The starting design was a 122-residue nanobody modelled against an S1 motif domain-containing protein from Cyanophyceae, with all three CDR loops and part of its framework resting on a largely hydrophobic surface.

Target sequence: MDSTSSENIKSKYKLGQFVLGKVEFHTPFGVFVNIDDSSVKGLIKIPDFLDEGGMSPEMYPEIGTTIGAVVVGYNESNCREVYLSAKPSVLHKALVPLKIPALAS

Starting nanobody: EVQLVESGGGVVQPGGSLRLSCAASGFTSDFLLMDWYRQAAGIERELIASITAFGGTFYADSVKGRFTISRDNSENTMYLQMNSLRAEDTGLYYCVKLIPTSNEVTDDNVVWGQGTLVTVSS

Folding the sequences together gives this model.
């Protein structure tokens, strides 16, 4: 893998960054998504869907669905592939900088 | 435009149950992270429960085992089933929806409901 290409992906998709991905296909070990309608793929592995309970392929989001996830790693053997998490706890950690508005009403 | 309307709040005795509803209008099938927050008098809003589009859930320790968050995708409605209610559960309960329109989530991507009051008193 070209180190320049790997550095470009890591610069564009930083650890902890929230991304939108469109579900491209299902595998026995997780779900691949297209990030930003680009050639970059994200993999959400089965353990990265839920904080609690069992995840199974029957519960995967449908192909074509747009989902939110967080960059948690990189595939060093494939510079166009990043690892994502869709765990609620991880999503909330990435979104904590959102201000909670002053009491509404 | 997306609007959220909470309902189901009321007065209940300790140990009782309530089911809150959060109906969304104008919503798309894009990614959703939907939350319940509560605010007691003099305390900052706290995240109670969260649910993702695939049914992934998160609960604050103070409500785990007593509250259950769920969704009905066909009705664009989120629910919070609250069992074994305690006096400390009294407060305004808000539903919140995150609607990301880009890779960057900002205040413009967060929709809050108006809140529904839950009072737990003997």
């Amino acid at each position: 893998m070209d180190s320049t290409s790997s550095e470009n992906i890591k610069s564009k998709y930083k650890l902890g960054q929230f991304v939108l991905g469109k579900v491209e296909f299902h595998t026995p070990f997780g779900v691949f998504v297209n990030i930003d309608d680009s050639s970059v793929k994200g993999l959400i592995k089965i353990p990265d869907f839920l904080d609690e309970g069992g995840m199974s392929p029957e519960m995967y989001p449908e192909i074509g669905t747009t989902i939110g996830a967080v960059v948690v790693g990189y595939n060093e053997s494939n510079c166009r592939e990043v690892y994502l998490s869709a765990k609620p706890s991880v999503l909330h950690k990435a979104l904590v900088p959102l201000k909670i508005p002053a009491l509404a009403s | 435009e997306v609007q959220l309307v909470e309902s189901g709040g009321g007065v209940v005795q300790p140990g009782g149950s309530l089911r809150l509803s959060c109906a969304a209008s104008g919503f798309t099938s894009d990614f959703l992270l939907m939350d319940w927050y509560r605010q007691a008098a003099g305390i900052e809003r706290e995240l109670i429960a969260s649910i993702t589009a695939f049914g992934g859930t998160f609960y604050a320790d103070s409500v785990k085992g007593r509250f259950t968050i769920s969704r009905d995708n066909s009705e664009n409605t989120m629910y919070l089933q609250m069992n074994s209610l305690r006096a400390e559960d009294t407060g305004l309960y808000y539903c919140v929806k995150l609607i990301p329109t880009s890779n960057e989530v900002t205040d413009d991507n967060v929709v809050w409901g108006q809140g529904t009051l839950v009072t737990v008193s003997s």

Residues are numbered sequentially along each chain, not by an antibody scheme. All structures and outcomes here are computed predictions, untested by experiment.

In CDR2, Phe54 sat among target Phe49, Pro61, Ile67 and Ala86. The binder's Leu33, Leu47, Ser50, Thr52 and Phe58 lined a helical stretch of the target from Pro88 to His92. In CDR3, Pro100, Asn103 and Val105 covered the target strand from Phe18 to Leu20, while framework Lys64 formed a salt bridge with target Glu52. This design served as the initial lead.

The first mutant combined L33N, D35G and S50G. Leu33 had rested on target Leu91, while Asp35 grazed target His92 and Ser50 hydrogen-bonded to it. Predicted binding was judged worse than the current lead's. No reliable pose emerged, though the loss of both nonpolar and polar contacts along one helix was a plausible cause.

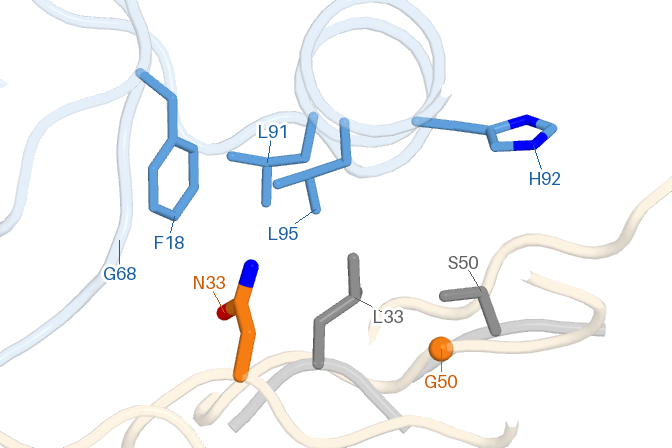
L33N and S50G near target Leu91 and His92, with old side chains gray, new ones orange and target residues blue. These views use one predicted model apiece and draw its polar contacts as dashes; a bond that most other predictions lack is treated as absent in the text.

F31K and G56M altered a CDR1 residue with no steady contact and a CDR2 glycine that brushed target Leu50 and Pro88. When they were introduced, modelled binding weakened. The placement was uncertain, and the two effects could not be separated.

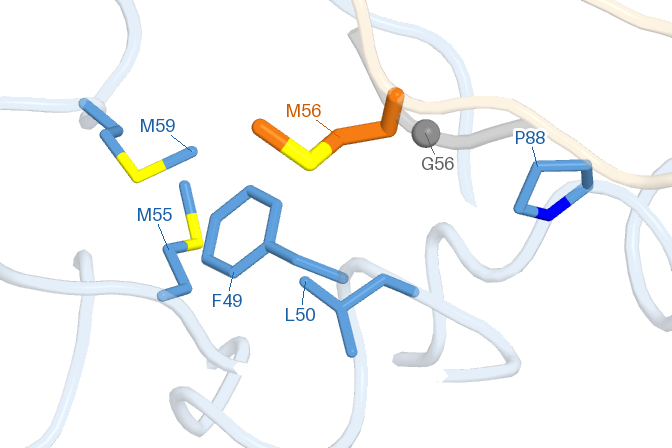
G56M near target Phe49, Leu50 and Pro88.

D35P removed the aspartate at the edge of target His92. In simulations, this mutant was predicted to bind about as favorably as the current lead and was not kept. Proline made no steady contact, suggesting that the aspartate contributed little in this setting.

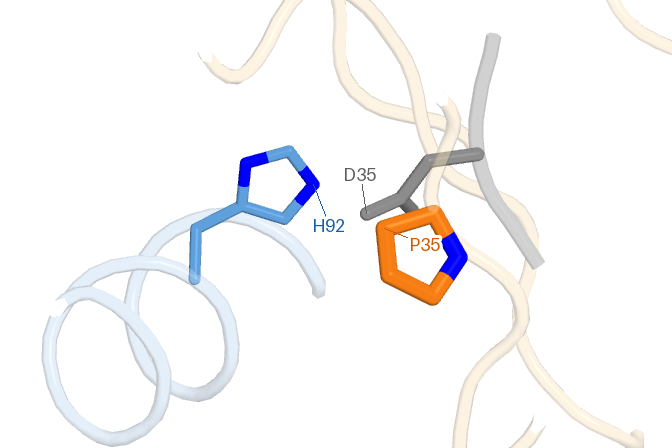
D35P beside target His92.

F54R replaced the ring nestled among target Phe49, Pro61, Ile67 and Ala86. Against the current lead, it lost heavily on predicted affinity. There was no dependable pose, but a charged group would probably be poorly compensated for shedding water in so nonpolar a pocket.

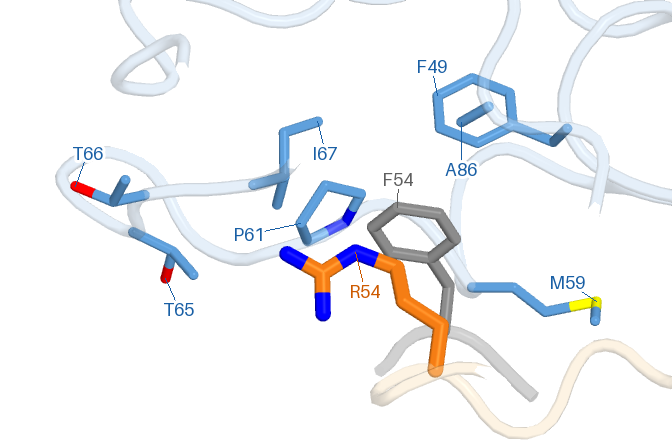
F54R among target Phe49, Pro61, Ile67 and Ala86.

D35Y and G56L enlarged two residues in light contact, the first with target His92 and the second with target Leu50 and Pro88. Binding was expected to fall far below that of the current lead. The complex could not be modelled with confidence, and crowding at either site was possible.

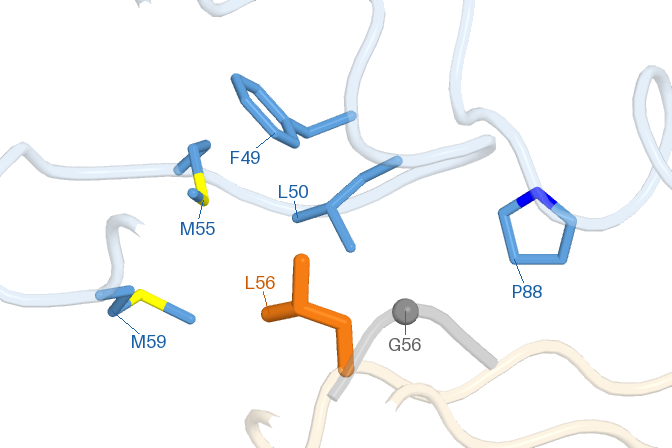
G56L near target Phe49, Leu50, Met55 and Pro88.

The next mutant joined D35Y to L32I and D107E. Leu32 had no steady partner, while Asp35 and Asp107 grazed target His92 and Leu98, respectively. With these changes, the complex was predicted to form about as readily, and the lead stayed. In a shifted pose, Ile32 reached target Leu20, Thr66 and Ile67, but binder Leu33 and Ser50 lost their helix contacts, so gains may have cancelled losses.

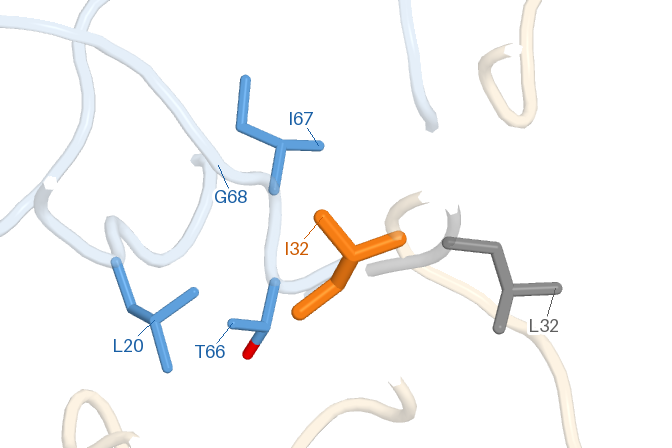
L32I beside target Leu20, Thr66 and Ile67.

F31A and D35S trimmed a ring with no steady partner and the aspartate bordering target His92. Computed binding was judged equivalent, and neither change was retained. Neither new residue made a lasting contact, and binder Ser50 let go of target His92. Added packing by binder Phe58 and Leu98 may have compensated.

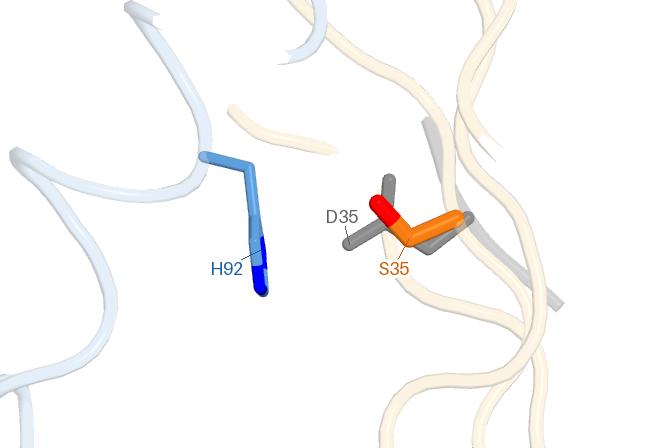
D35S beside target His92.

G56L alone replaced the glycine next to target Leu50 and Pro88. When it was introduced into the current lead, predicted binding weakened. Although no trustworthy pose resulted, this isolated a cost at position 56. The loop may need glycine's small size or its unusual backbone angles.

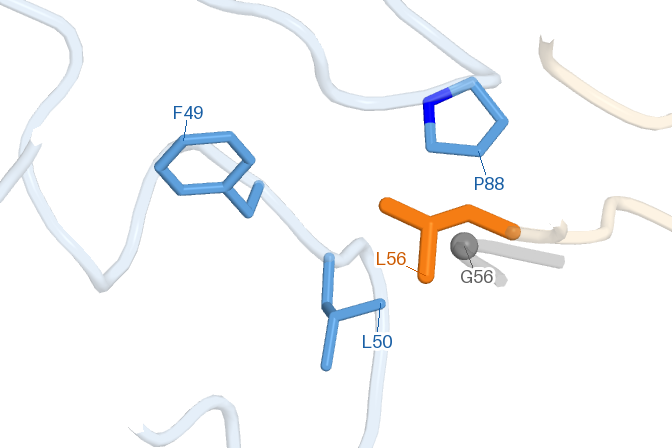
G56L near target Phe49, Leu50 and Pro88.

F31I, G56I and L98I came together. Binder Phe31 had no steady contact, Gly56 bordered target Leu50 and Pro88, and binder Leu98 skimmed target Leu95. In simulations, the mutant was predicted to bind less favorably than the current lead. Its pose was unresolved, but losing the glycine was again a likely contributor.

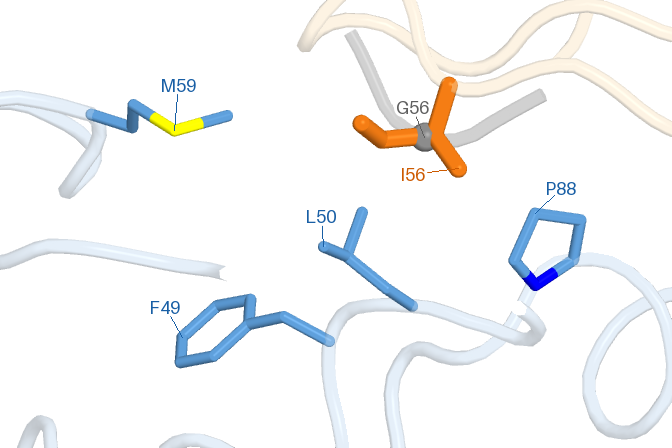
G56I near target Phe49, Leu50 and Pro88.

S29L and N103I changed a serine without a steady partner and an asparagine that lay against target Val19, hydrogen-bonding to target Asp36 and the Leu20 backbone. The mutant lost to the current lead on predicted affinity. No clear pose was obtained, but isoleucine's side chain cannot make those bonds, which probably mattered.

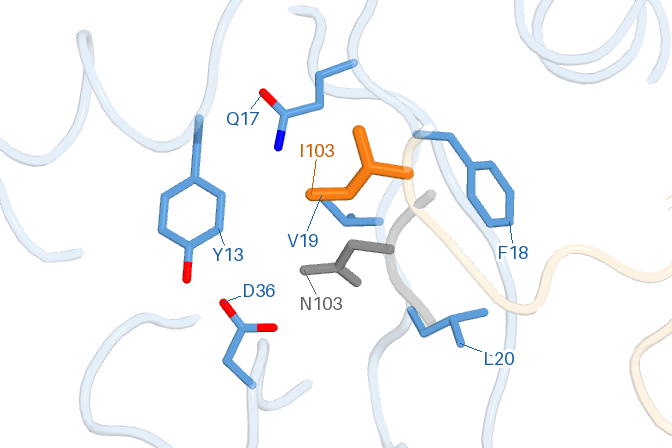
N103I near target Val19, Leu20 and Asp36.

D30N, T52P and L98V spanned all three loops. Thr52 had leaned on target Pro88, while binder Asp30 and Leu98 just reached target Thr66 and Leu95, respectively. Binding was expected to decrease relative to the current lead. Proline might have distorted CDR2, but without a reliable pose or single changes, the cause remained open.

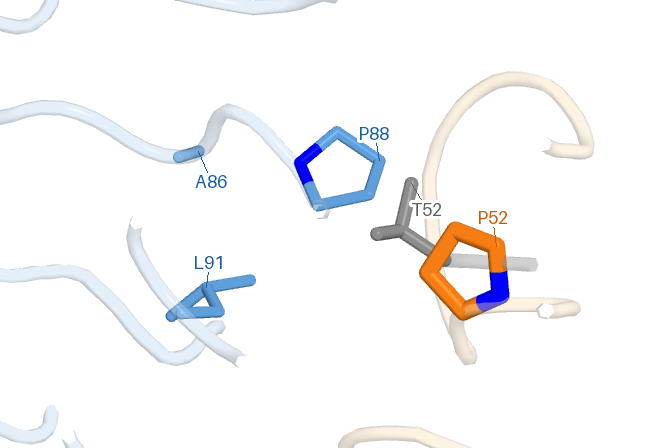
T52P near target Ala86, Pro88 and Leu91.

S50T and V110Y replaced the serine bonded to target His92 and a CDR3 valine that grazed target Leu98. The modelled complex formed more readily, and this mutant became the current lead. Thr50 lay against target Pro88 instead of His92, and Tyr110 lightly touched target Leu95 and Val96. These modest contacts did not clearly explain the gain.

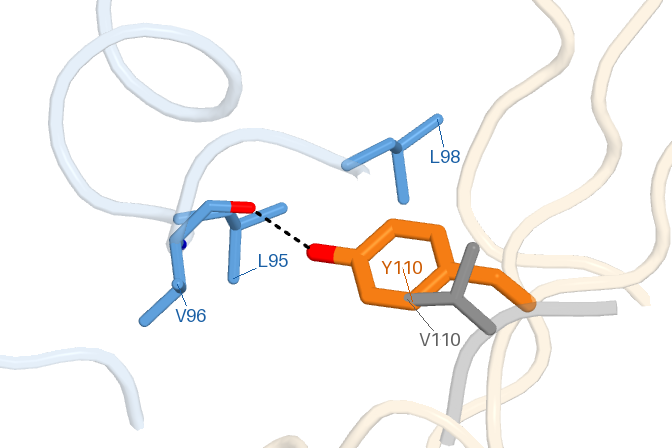
V110Y near target Leu95, Val96 and Leu98.

L32I and L33F were then combined with the reversion T50S. In the current lead, Leu32 touched target Phe18, Gly68 and Leu91, Leu33 also met that leucine, and Thr50 met target Pro88. Predicted binding was judged better, and all three changes were carried forward alongside Tyr110. Ile32 added target Ile67, Phe33 spanned target Leu91 and His92, and Ser50 regained its hydrogen bond. Fuller packing plausibly helped, though no single change could be credited.

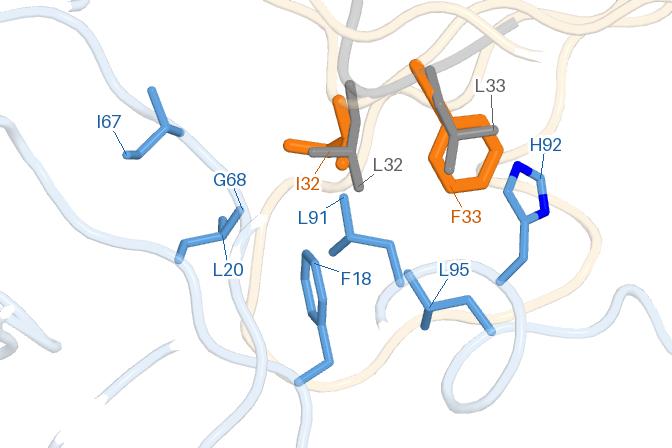
L32I and L33F among target Phe18, Ile67, Leu91 and His92.

G56N and T101I altered the glycine skirting target Phe49, Leu50 and Pro88 and a threonine grazing target Leu20. When they were introduced, computed binding weakened sharply. Asn56 hydrogen-bonded to the backbone of target Phe49 and Ile101 remained peripheral, while binder Ser50 and Pro100 lost some packing. The new bond may have come at the price of a strained loop.

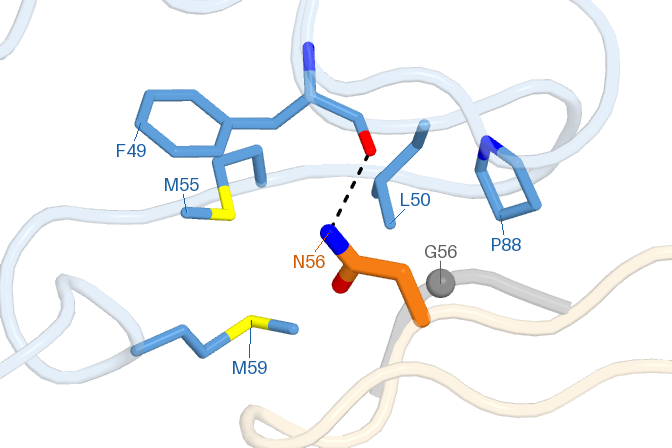
G56N near target Phe49, Leu50 and Pro88.

F33Q and N103H replaced the ring on target Leu91 and His92 and the asparagine bonded to target Leu20 and Asp36. In simulations, the mutant was predicted to bind far less favorably than the current lead. Both new residues made only glancing contacts, and binder Asp35 and Ser50 lost hydrogen bonds to target His92. Loosening helix and strand contacts together probably explained the large drop.

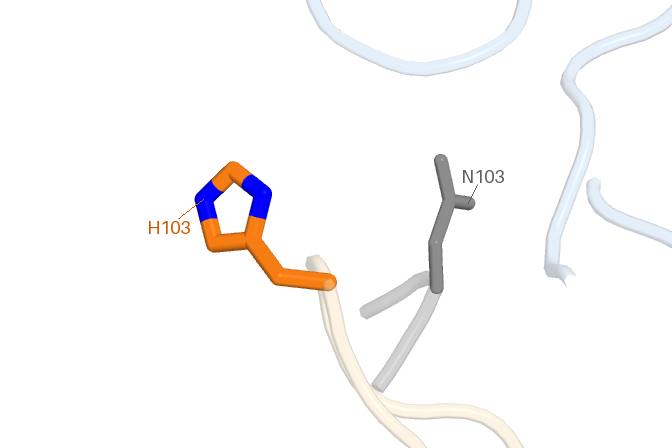
N103H with the old binder laid onto the new pose and no target residue close enough to draw.

F33V, D107P and Y110F followed. Phe33 had covered target Leu91 and His92, Asp107 had hydrogen-bonded to the target backbone at Leu98 and Lys99, and Tyr110 had done so at Leu95. The mutant roughly tied on predicted affinity and was not adopted. The pose shifted, and binder positions 32 and 33 lost packing. Pro107 and Phe110 settled around target Leu98, and binder Asp35 formed a salt bridge with target Lys99, apparently an even exchange.

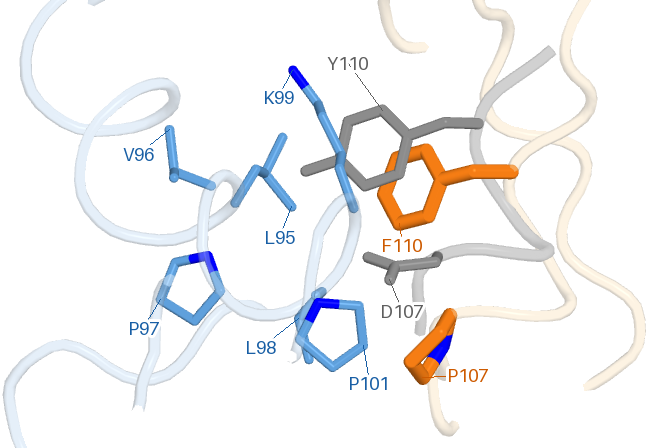
Y110F and D107P near target Leu95, Leu98, Lys99 and Pro101.

G56L and T57F changed CDR2 neighbors that lightly touched target Pro88 and the target loop from Phe49 to Asp51. Binding was expected to decrease relative to the current lead. Leu56 packed against target Phe49, Leu50 and Met55, but binder Ile32, Thr52 and Asp107 each gave up packing. Bulk here seemed to disturb the fit elsewhere.

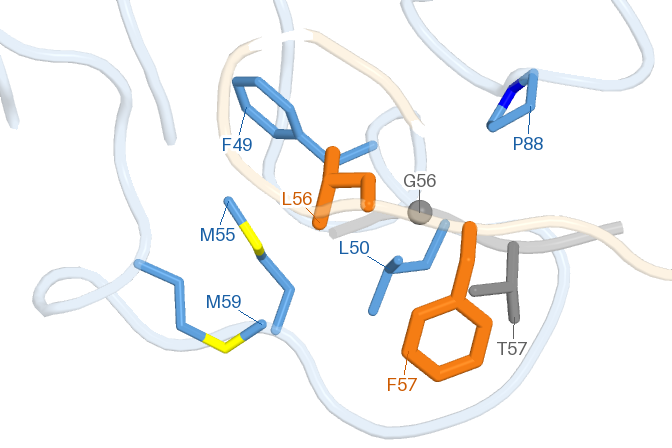
G56L and T57F near target Phe49, Leu50, Met55 and Pro88.

D35E lengthened an aspartate that, in the current lead, hydrogen-bonded to target His92. The complex was predicted to form more readily, and the change was kept. Glu35 preserved that bond and also packed against the histidine, while binder Ser50 lost its own bond to it. Binder Asp30 and Ile32 gained packing on target Thr66, and Phe33 on target Pro88, although Ile32 left target Gly68 and Leu91. The extra methylene probably let the acid reach its partner with CDR1 better seated.

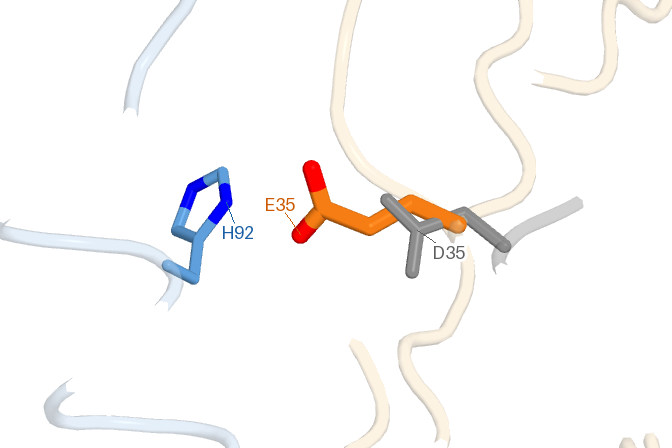
D35E beside target His92.

This last mutant was the best overall. It carried L32I, L33F, D35E and V110Y, had a confidently modelled interface, and was predicted to bind far better than the start.

Final nanobody: EVQLVESGGGVVQPGGSLRLSCAASGFTSDFIFMEWYRQAAGIERELIASITAFGGTFYADSVKGRFTISRDNSENTMYLQMNSLRAEDTGLYYCVKLIPTSNEVTDDNYVWGQGTLVTVSS

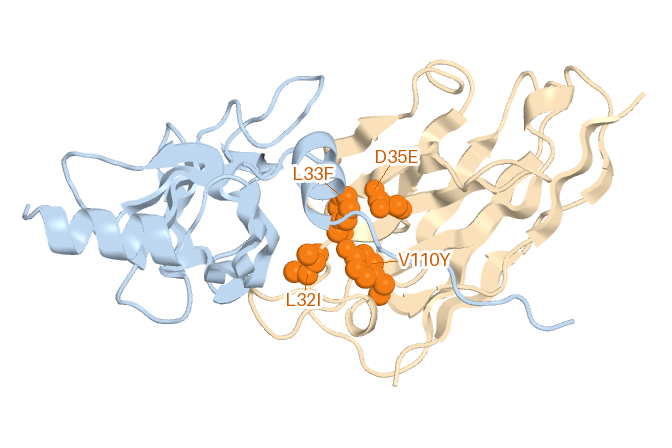
The final complex, with the target pale blue, the binder pale orange and side chains that differ from the start as orange spheres.

The predictions favored a binder that covered this target's hydrophobic patches and supplied a few well-placed polar partners. That meant aromatic Phe54 in the pocket around target Phe49 and Ile67, and a glutamate at position 35 reaching target His92. Nonpolar Ile32 by target Phe18, aromatic Phe33 along the helix, and the hydrogen-bonding Asn103 and Tyr110 also belonged to the preferred interface, although they were varied only alongside other changes. Binder Pro100, Val105 and Lys64 kept their packing or salt bridge but were never varied.

The models disfavored arginine at position 54 and every mutant that replaced Gly56, even when the new side chain added contacts. Combinations that made position 33 polar or removed Asn103 also fared poorly. Position 35 tolerated several quite different residues, yet among those tried, only glutamate brought a predicted gain.